# Fitting a nanobody to a TipAS domain

How does a binder grip a surface where oily and aromatic side chains lie among charged ones? Burying nonpolar groups usually helps, but each must fit, and polar groups that lose their water need new partners. Here the surface belongs to a TipAS antibiotic-recognition domain-containing protein from Planctomycetia, and the binder is a nanobody with three variable loops, CDR1 to CDR3.

Target sequence: MNDAEIIPRSYQKWRECITVRCGFPLTRSFVTARLEELRNPKHPKTSEFAQKYGSEYLQQVISWFEQAERSAS

Starting nanobody: QVQLVESGGGLVQAGGSLRLSCAASGSISSLSRVGWYRQAPGKQRELVAVITSGGSTKYADSVEGRSTISSDNAKNTVYLQLSSLKPEDTAVYYCNAYKALFGGGGVVLEYWGQGTQVTVSS

Modelled complex:
Amino acid sequence: MNDAEIIPRSYQKWRECITVRCGFPLTRSFVTARLEELRNPKHPKTSEFAQKYGSEYLQQVISWFEQAERSAS
Amino acid sequence: QVQLVESGGGLVQAGGSLRLSCAASGSISSLSRVGWYRQAPGKQRELVAVITSGGSTKYADSVEGRSTISSDNAKNTVYLQLSSLKPEDTAVYYCNAYKALFGGGGVVLEYWGQGTQVTVSS
């Protein structure tokens, strides 16, 4: 068994990463908190994400959270 | 990088108990989820128990009521206590963990240990 890096390429795979692999519920409060951080370019984690994986992918992840926000109960 | 090392397996008589340990080389508080799986010869690997960073736990039906998963962040270790052991619990037990980089699910790291053998005799 080797360690692996998992980078989802679709909304459904991204939801699996959060809810199944990491065990986080996609509640309104979770989504809101994560969006606030991801939309802040001065946040160190957001800056590092954009540097390592690209601004386009950062925007894609933001879009997936926004899609989840529209579906949250 | 995180490395997971299991220990605490061995030969035990039916009805006995064992505590399995999963020691992490990095902080276990940085892991989103830690779980134990097992695989018996000729069978598919199955979930045994999981614990999340928030402290939530979940158990497979086959071990519910006779297992406890817990974490000790100071020792960077997750434990699986097994009691009332049965021959059908004989398997290699694997520690598994996920880390959500940046907390957003866009990059997830998956880790596995090498496994520890548990053998339950009559």

All structures and changes in binding described here come from computation, not from experiment. Residues are numbered sequentially along each chain, without an antibody numbering scheme. Each step alters the nanobody and is compared with the working design, the best one so far.

## 1. Ser32Trp

What does Ser32Trp do in CDR1? It is predicted to weaken binding and is dropped. Serine lies against target Cys22 and Phe24, whereas tryptophan keeps only Phe24. In CDR3, Phe102 and Gly106 lose backbone hydrogen bonds to target Arg34 and Tyr57. The large ring may be shifting how the nanobody sits.

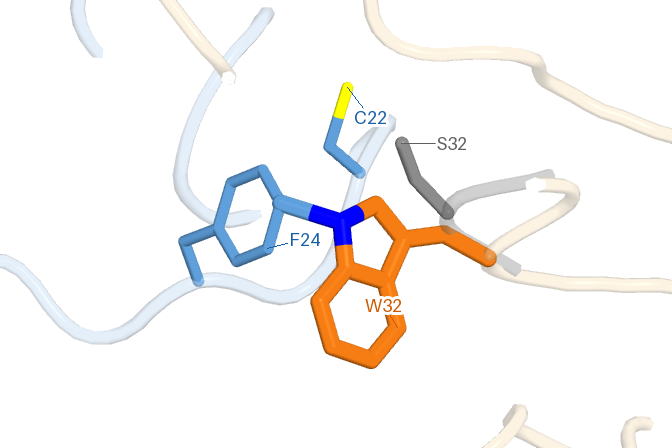
Ser32Trp beside target Cys22 and Phe24, with the old side chain gray, the new one orange and target residues blue. Throughout, dashed lines are the polar contacts of just the one model drawn; the text goes by what most predictions agree on, which may be fewer bonds.

## 2. Thr52Gly + Gly106Asn

How does Thr52Gly + Gly106Asn, in CDR2 and CDR3, fare? Computed binding goes down, so neither stays. Position 52 loses only a faint contact with target Gly23. Asn106 meets target Phe49 and Val61 but lacks glycine's backbone hydrogen bond to target Tyr57. A polar amide may be poorly accommodated among these nonpolar neighbors, though the pair's effects cannot be separated.

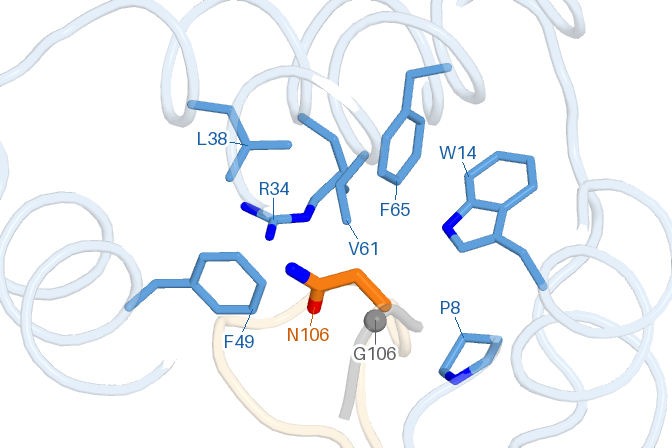
Gly106Asn with target Trp14, Phe49, Val61 and Phe65.

## 3. Leu101Trp + Gly103Asp

What follows from Leu101Trp + Gly103Asp in CDR3? The variant is predicted to bind more weakly and is set aside. Leucine only grazes target Tyr53, while tryptophan rests on Phe49, Lys52 and Tyr53. However, Asp103 trades glycine's backbone hydrogen bond to target Arg34 for contact with Phe24. The nanobody's Phe102 also loses target Arg34 and Tyr53, suggesting that the added contacts cost the loop its fit.

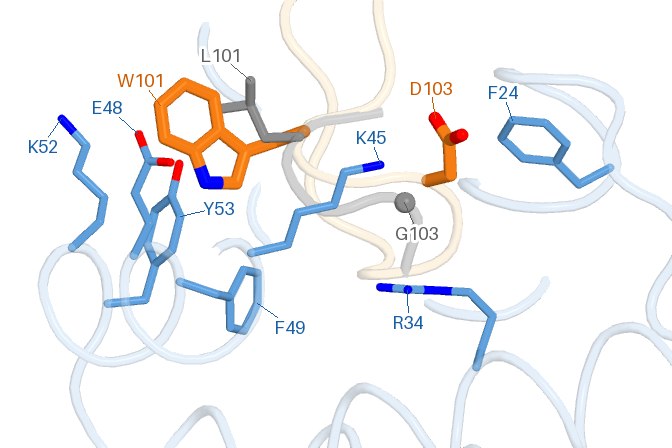
Leu101Trp + Gly103Asp with target Phe24, Arg34, Phe49, Lys52 and Tyr53.

## 4. Gly105Phe + Val108Ile

How does CDR3 respond to Gly105Phe + Val108Ile? The pair is predicted to strengthen binding and enters the working design. Where glycine made only glancing contacts, Phe105 nestles among target Arg34, Glu37, Leu38, Lys45 and Phe49, and its backbone hydrogen-bonds to target Trp14. Ile108 keeps valine's backbone pairing with target Ile6 and extends its side-chain contacts from Cys17 and Cys22 to Ile6 and Arg21.

Backbone hydrogen bonds to target Arg34 and Tyr57 disappear, while Phe102 gains one to target Lys45. Greater nonpolar burial probably outweighs the losses, although neither substitution can be credited alone.

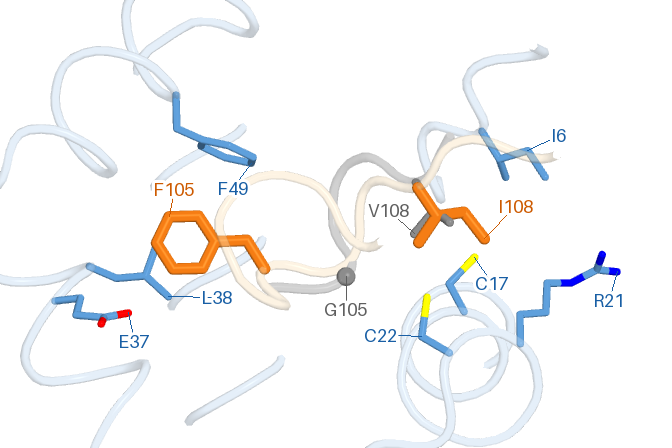
Gly105Phe + Val108Ile with target Ile6, Cys17, Arg21, Cys22, Glu37, Leu38 and Phe49.

## 5. Ser32Ala + Lys58Arg

What comes of Ser32Ala + Lys58Arg, in CDR1 and CDR2? Computed binding goes up, and both are carried forward. Serine by now touches only target Cys22, while alanine reaches Phe24 too, plausibly because a methyl suits this nonpolar patch. Framework Trp112 gains backbone pairing with target Asn2. Neither lysine nor arginine at 58 engages the target consistently, so alanine is the likelier contributor, though this is untested.

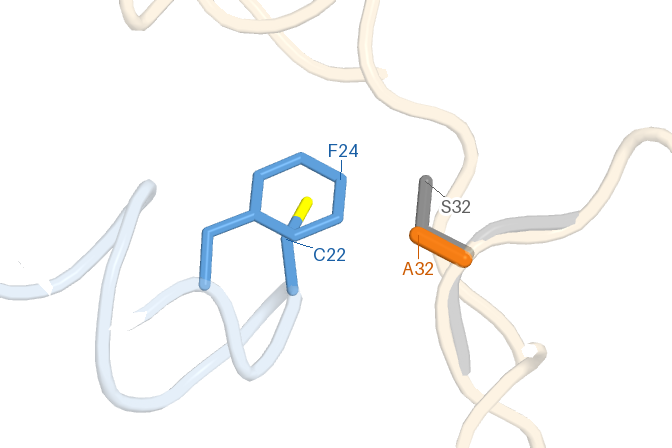
Ser32Ala next to target Cys22 and Phe24.

## 6. Leu109Tyr

What is the effect of Leu109Tyr in CDR3? Predicted binding is essentially unchanged, so leucine stays. Leucine contacts target Glu5, and tyrosine spreads over Asp3 and Ala4 as well, but Trp112 loses its backbone pairing with target Asn2. The gain and loss may cancel.

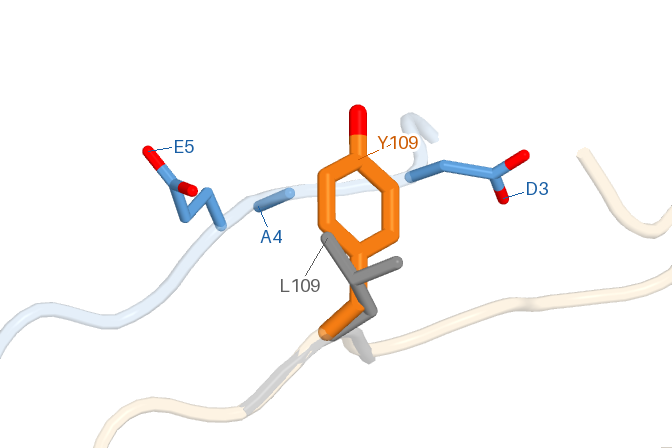
Leu109Tyr along target Asp3, Ala4 and Glu5.

## 7. Ala32Pro + Phe102Ile

Where does Ala32Pro + Phe102Ile, in CDR1 and CDR3, lead? The variant is predicted to bind much more weakly and is discarded. Pro32 holds target Cys22 but loses Phe24. Ile102 retains target Glu48, Phe49 and Tyr53 while exchanging Lys45 for Lys52. Proline constrains the backbone, and isoleucine lacks a flat ring to lay against aromatic neighbors, so either could be responsible.

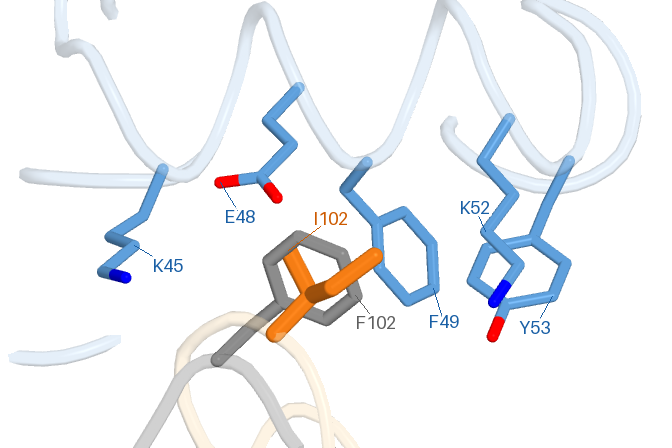
Phe102Ile among target Lys45, Glu48, Phe49, Lys52 and Tyr53.

## 8. Tyr98Leu + Tyr111Asn

What happens with Tyr98Leu + Tyr111Asn in CDR3? The pair is computed to be unfavorable, and both tyrosines remain. Leu98 still touches target Arg21, and Asn111 adds a hydrogen bond to the existing contact with target Asp3. In CDR1, though, Ala32 loses target Phe24, and Arg33 loses Arg21 and Cys22. The rings may help position the loops.

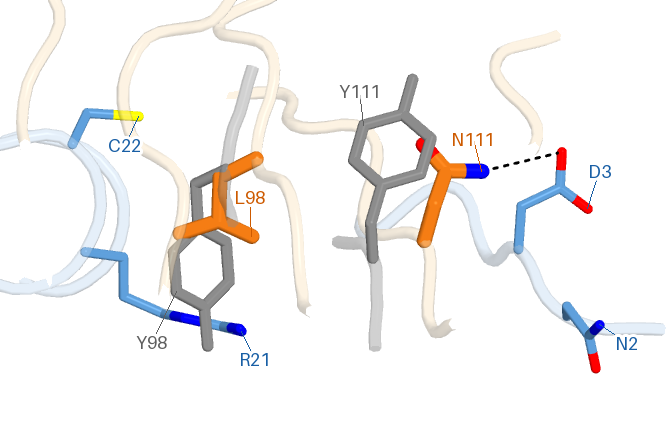
Tyr98Leu + Tyr111Asn with target Asn2, Asp3, Arg21 and Cys22.

## 9. Ala32Gly + Leu109Asp

How does Ala32Gly + Leu109Asp, in CDR1 and CDR3, compare? It is predicted to weaken binding and is not kept. Without the methyl, position 32 leaves target Phe24 and scarcely reaches Cys22. Asp109 puts a negative charge near target Glu5, where leucine offered a neutral surface. Lost packing and charge repulsion could both contribute.

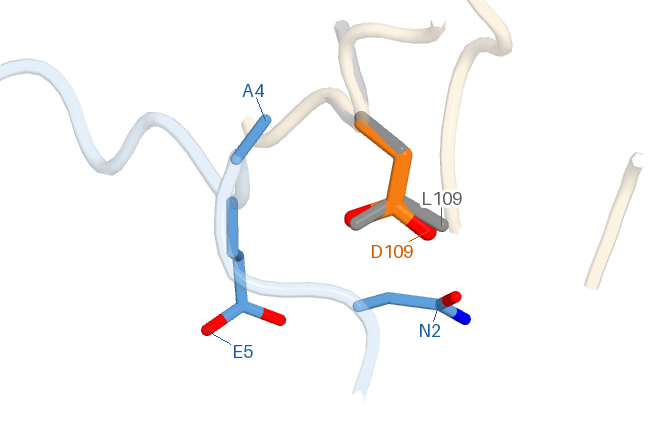
Leu109Asp near target Asn2, Ala4 and Glu5.

## 10. Phe102Leu + Phe105Ser

What does Phe102Leu + Phe105Ser do in CDR3? Computed binding falls, and both phenylalanines stay. Leu102 keeps target Glu48 and Phe49 but gives up Lys45 and Tyr53. Ser105 preserves the backbone hydrogen bond to target Trp14, yet of the ring's neighbors it retains only Phe49. The smaller side chains probably leave this helical surface underfilled.

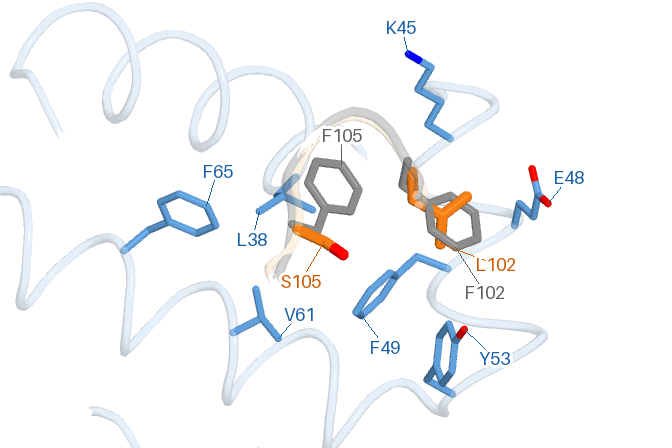
Phe102Leu + Phe105Ser with target Leu38, Lys45, Glu48, Phe49 and Tyr53.

## 11. Val107Leu + Glu110Asp

What results from Val107Leu + Glu110Asp in CDR3? The pair is computed to be strongly unfavorable and is dropped. Like valine, Leu107 contacts target Ile7, Phe49, Tyr53 and Tyr57, but it swaps Glu5 for Pro8. Asp110 keeps the backbone pairing with target Ala4 and loses glutamate's salt bridge to Arg21, presumably for lack of reach. CDR1 contacts loosen too, so no single cause stands out.

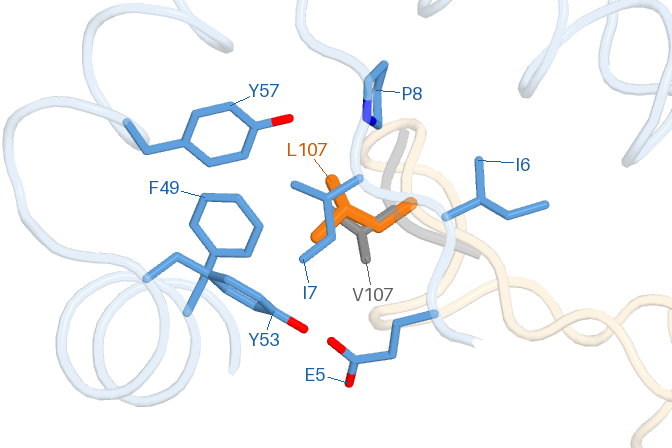
Val107Leu amid target Glu5, Ile7, Pro8, Phe49, Tyr53 and Tyr57.

## 12. Arg33Val

How does Arg33Val fare in CDR1? It is predicted to bind more weakly and is set aside. Valine touches target Arg21 and Cys22, as arginine does. Elsewhere, Ala32 loses target Phe24, Ile108 loses target Cys22, and Glu110 loses its salt bridge. The branched side chain may disturb nearby packing while offering no hydrogen bond in return.

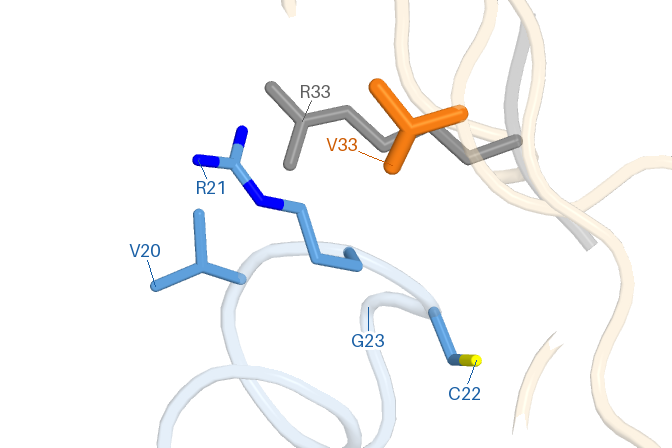
Arg33Val beside target Val20, Arg21, Cys22 and Gly23.

## 13. Gly106Ile

What follows from Gly106Ile in CDR3? Computed binding drops sharply, and glycine stays. Glycine lightly brushes target Ile6, Pro8, Trp14, Cys17 and Ile18. With isoleucine the complex cannot be modelled reliably, so its contacts are unknown. Together with the asparagine variant in step 2, this suggests a tight space or a backbone shape that needs glycine.

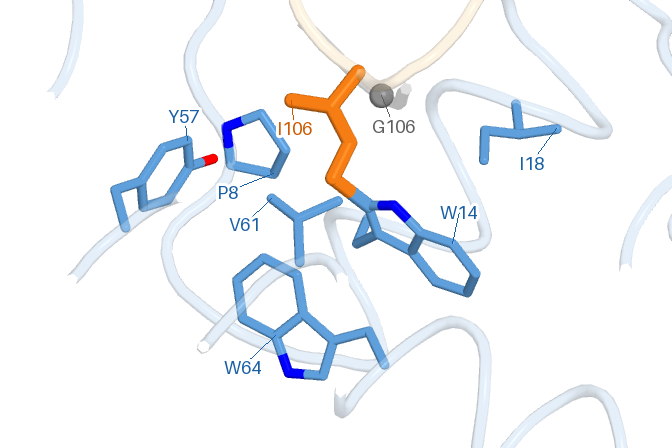
Gly106Ile with target Pro8, Trp14, Ile18, Tyr57, Val61 and Trp64.

## 14. Arg33Ser

What is the effect of Arg33Ser in CDR1? It is predicted to strengthen binding and joins the working design. Arginine leans against target Arg21 and Cys22, whereas serine hydrogen-bonds to the Arg21 backbone. The nanobody's framework Tyr37 also gains a hydrogen bond to target Arg21, while the Glu110 salt bridge is lost.

Valine likewise removed a positive charge near target Arg21, so charge relief alone cannot explain the gain. Serine's small size and hydroxyl are the likelier reasons.

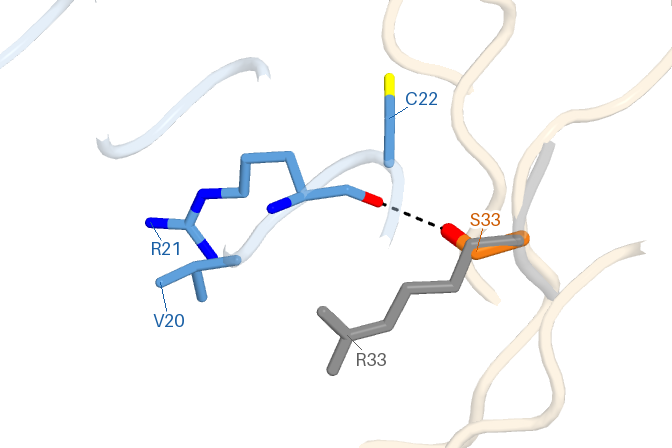
Arg33Ser next to target Val20, Arg21 and Cys22.

## 15. Val107Phe

What comes of Val107Phe in CDR3? It is computed to be unfavorable, so valine remains. The ring adds target Pro8 and Val61 and gives up Glu5. Meanwhile Phe105 loses target Glu37, and Ile108 loses target Cys22. The extra bulk seems to push neighboring anchors out of place.

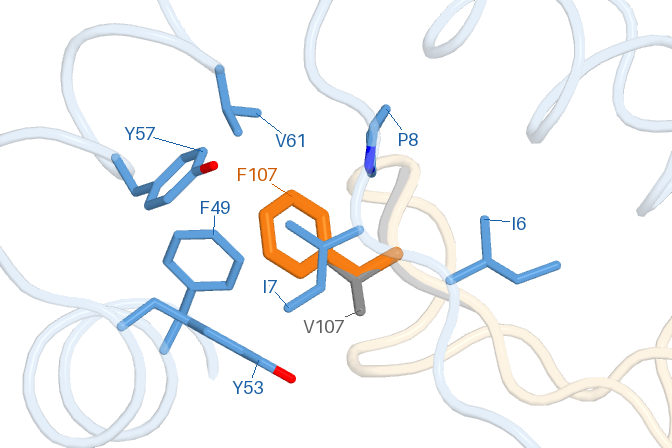
Val107Phe among target Ile7, Pro8, Phe49, Tyr53, Tyr57 and Val61.

## 16. Ala32Gly + Val107Ile

How does Ala32Gly + Val107Ile, in CDR1 and CDR3, compare? Computed binding goes down steeply, and neither is kept. Gly32 again loses target Phe24 and only skims Arg21 and Cys22. Ile107 keeps valine's partners except target Glu5, which leucine and phenylalanine also lost. Both changes may impair the fit, but such modest contact differences do not explain so large a fall.

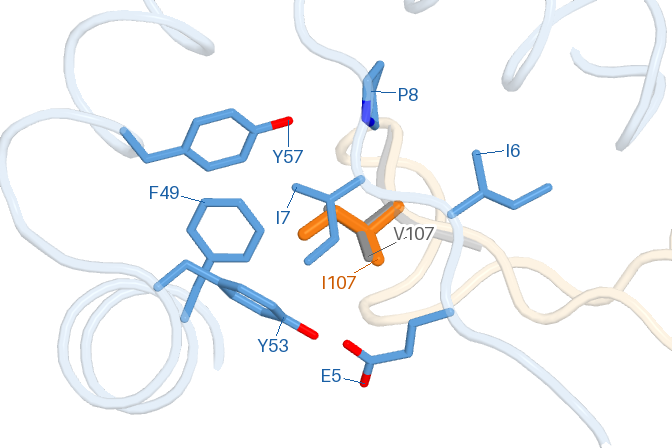
Val107Ile with target Glu5, Ile7, Phe49, Tyr53 and Tyr57.

## What the target asks of a binder

The best design comes from step 14 and carries Ser32Ala + Arg33Ser + Lys58Arg + Gly105Phe + Val108Ile. Its interface is modelled with confidence, and it is predicted to bind far more tightly than the starting nanobody.

Final nanobody: QVQLVESGGGLVQAGGSLRLSCAASGSISSLASVGWYRQAPGKQRELVAVITSGGSTRYADSVEGRSTISSDNAKNTVYLQLSSLKPEDTAVYYCNAYKALFGGFGVILEYWGQGTQVTVSS

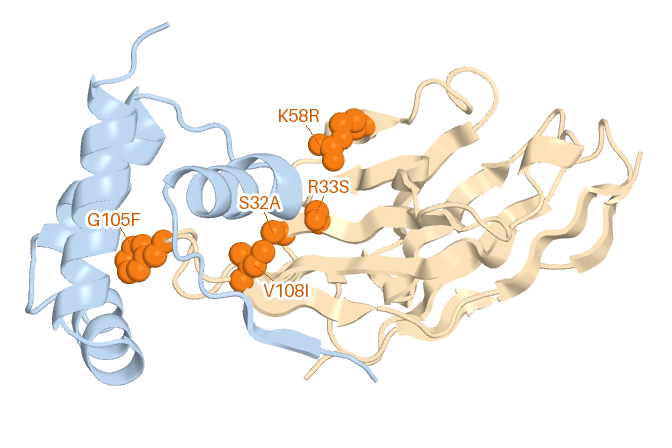
The final complex, with the target pale blue, the nanobody pale orange and side chains that differ from the start as orange spheres.

The predictions favor an interface carried mainly by CDR3. Aromatic rings at nanobody positions 102 and 105 cover the helical surface around target Leu38, Lys45, Phe49 and Tyr53. Beside them, glycine is preferred at 106, compact valine at 107 and a branched nonpolar residue such as isoleucine at 108. The backbones of Ile108, Glu110 and Trp112 pair with target Ile6, Ala4 and Asn2, and position 109 accepts leucine or tyrosine.

In CDR1, the predictions favor small side chains with distinct jobs: alanine at 32 against target Cys22 and Phe24, and serine at 33 for a hydrogen bond to the backbone of target Arg21.

They disfavor tryptophan at 32, valine at 33 and added bulk at 106 or 107. On the less certain evidence of paired substitutions, they also argue against glycine or proline at 32, negative charge at 103 or 109, a shorter acid at 110, and removing the rings at 98, 102, 105 or 111.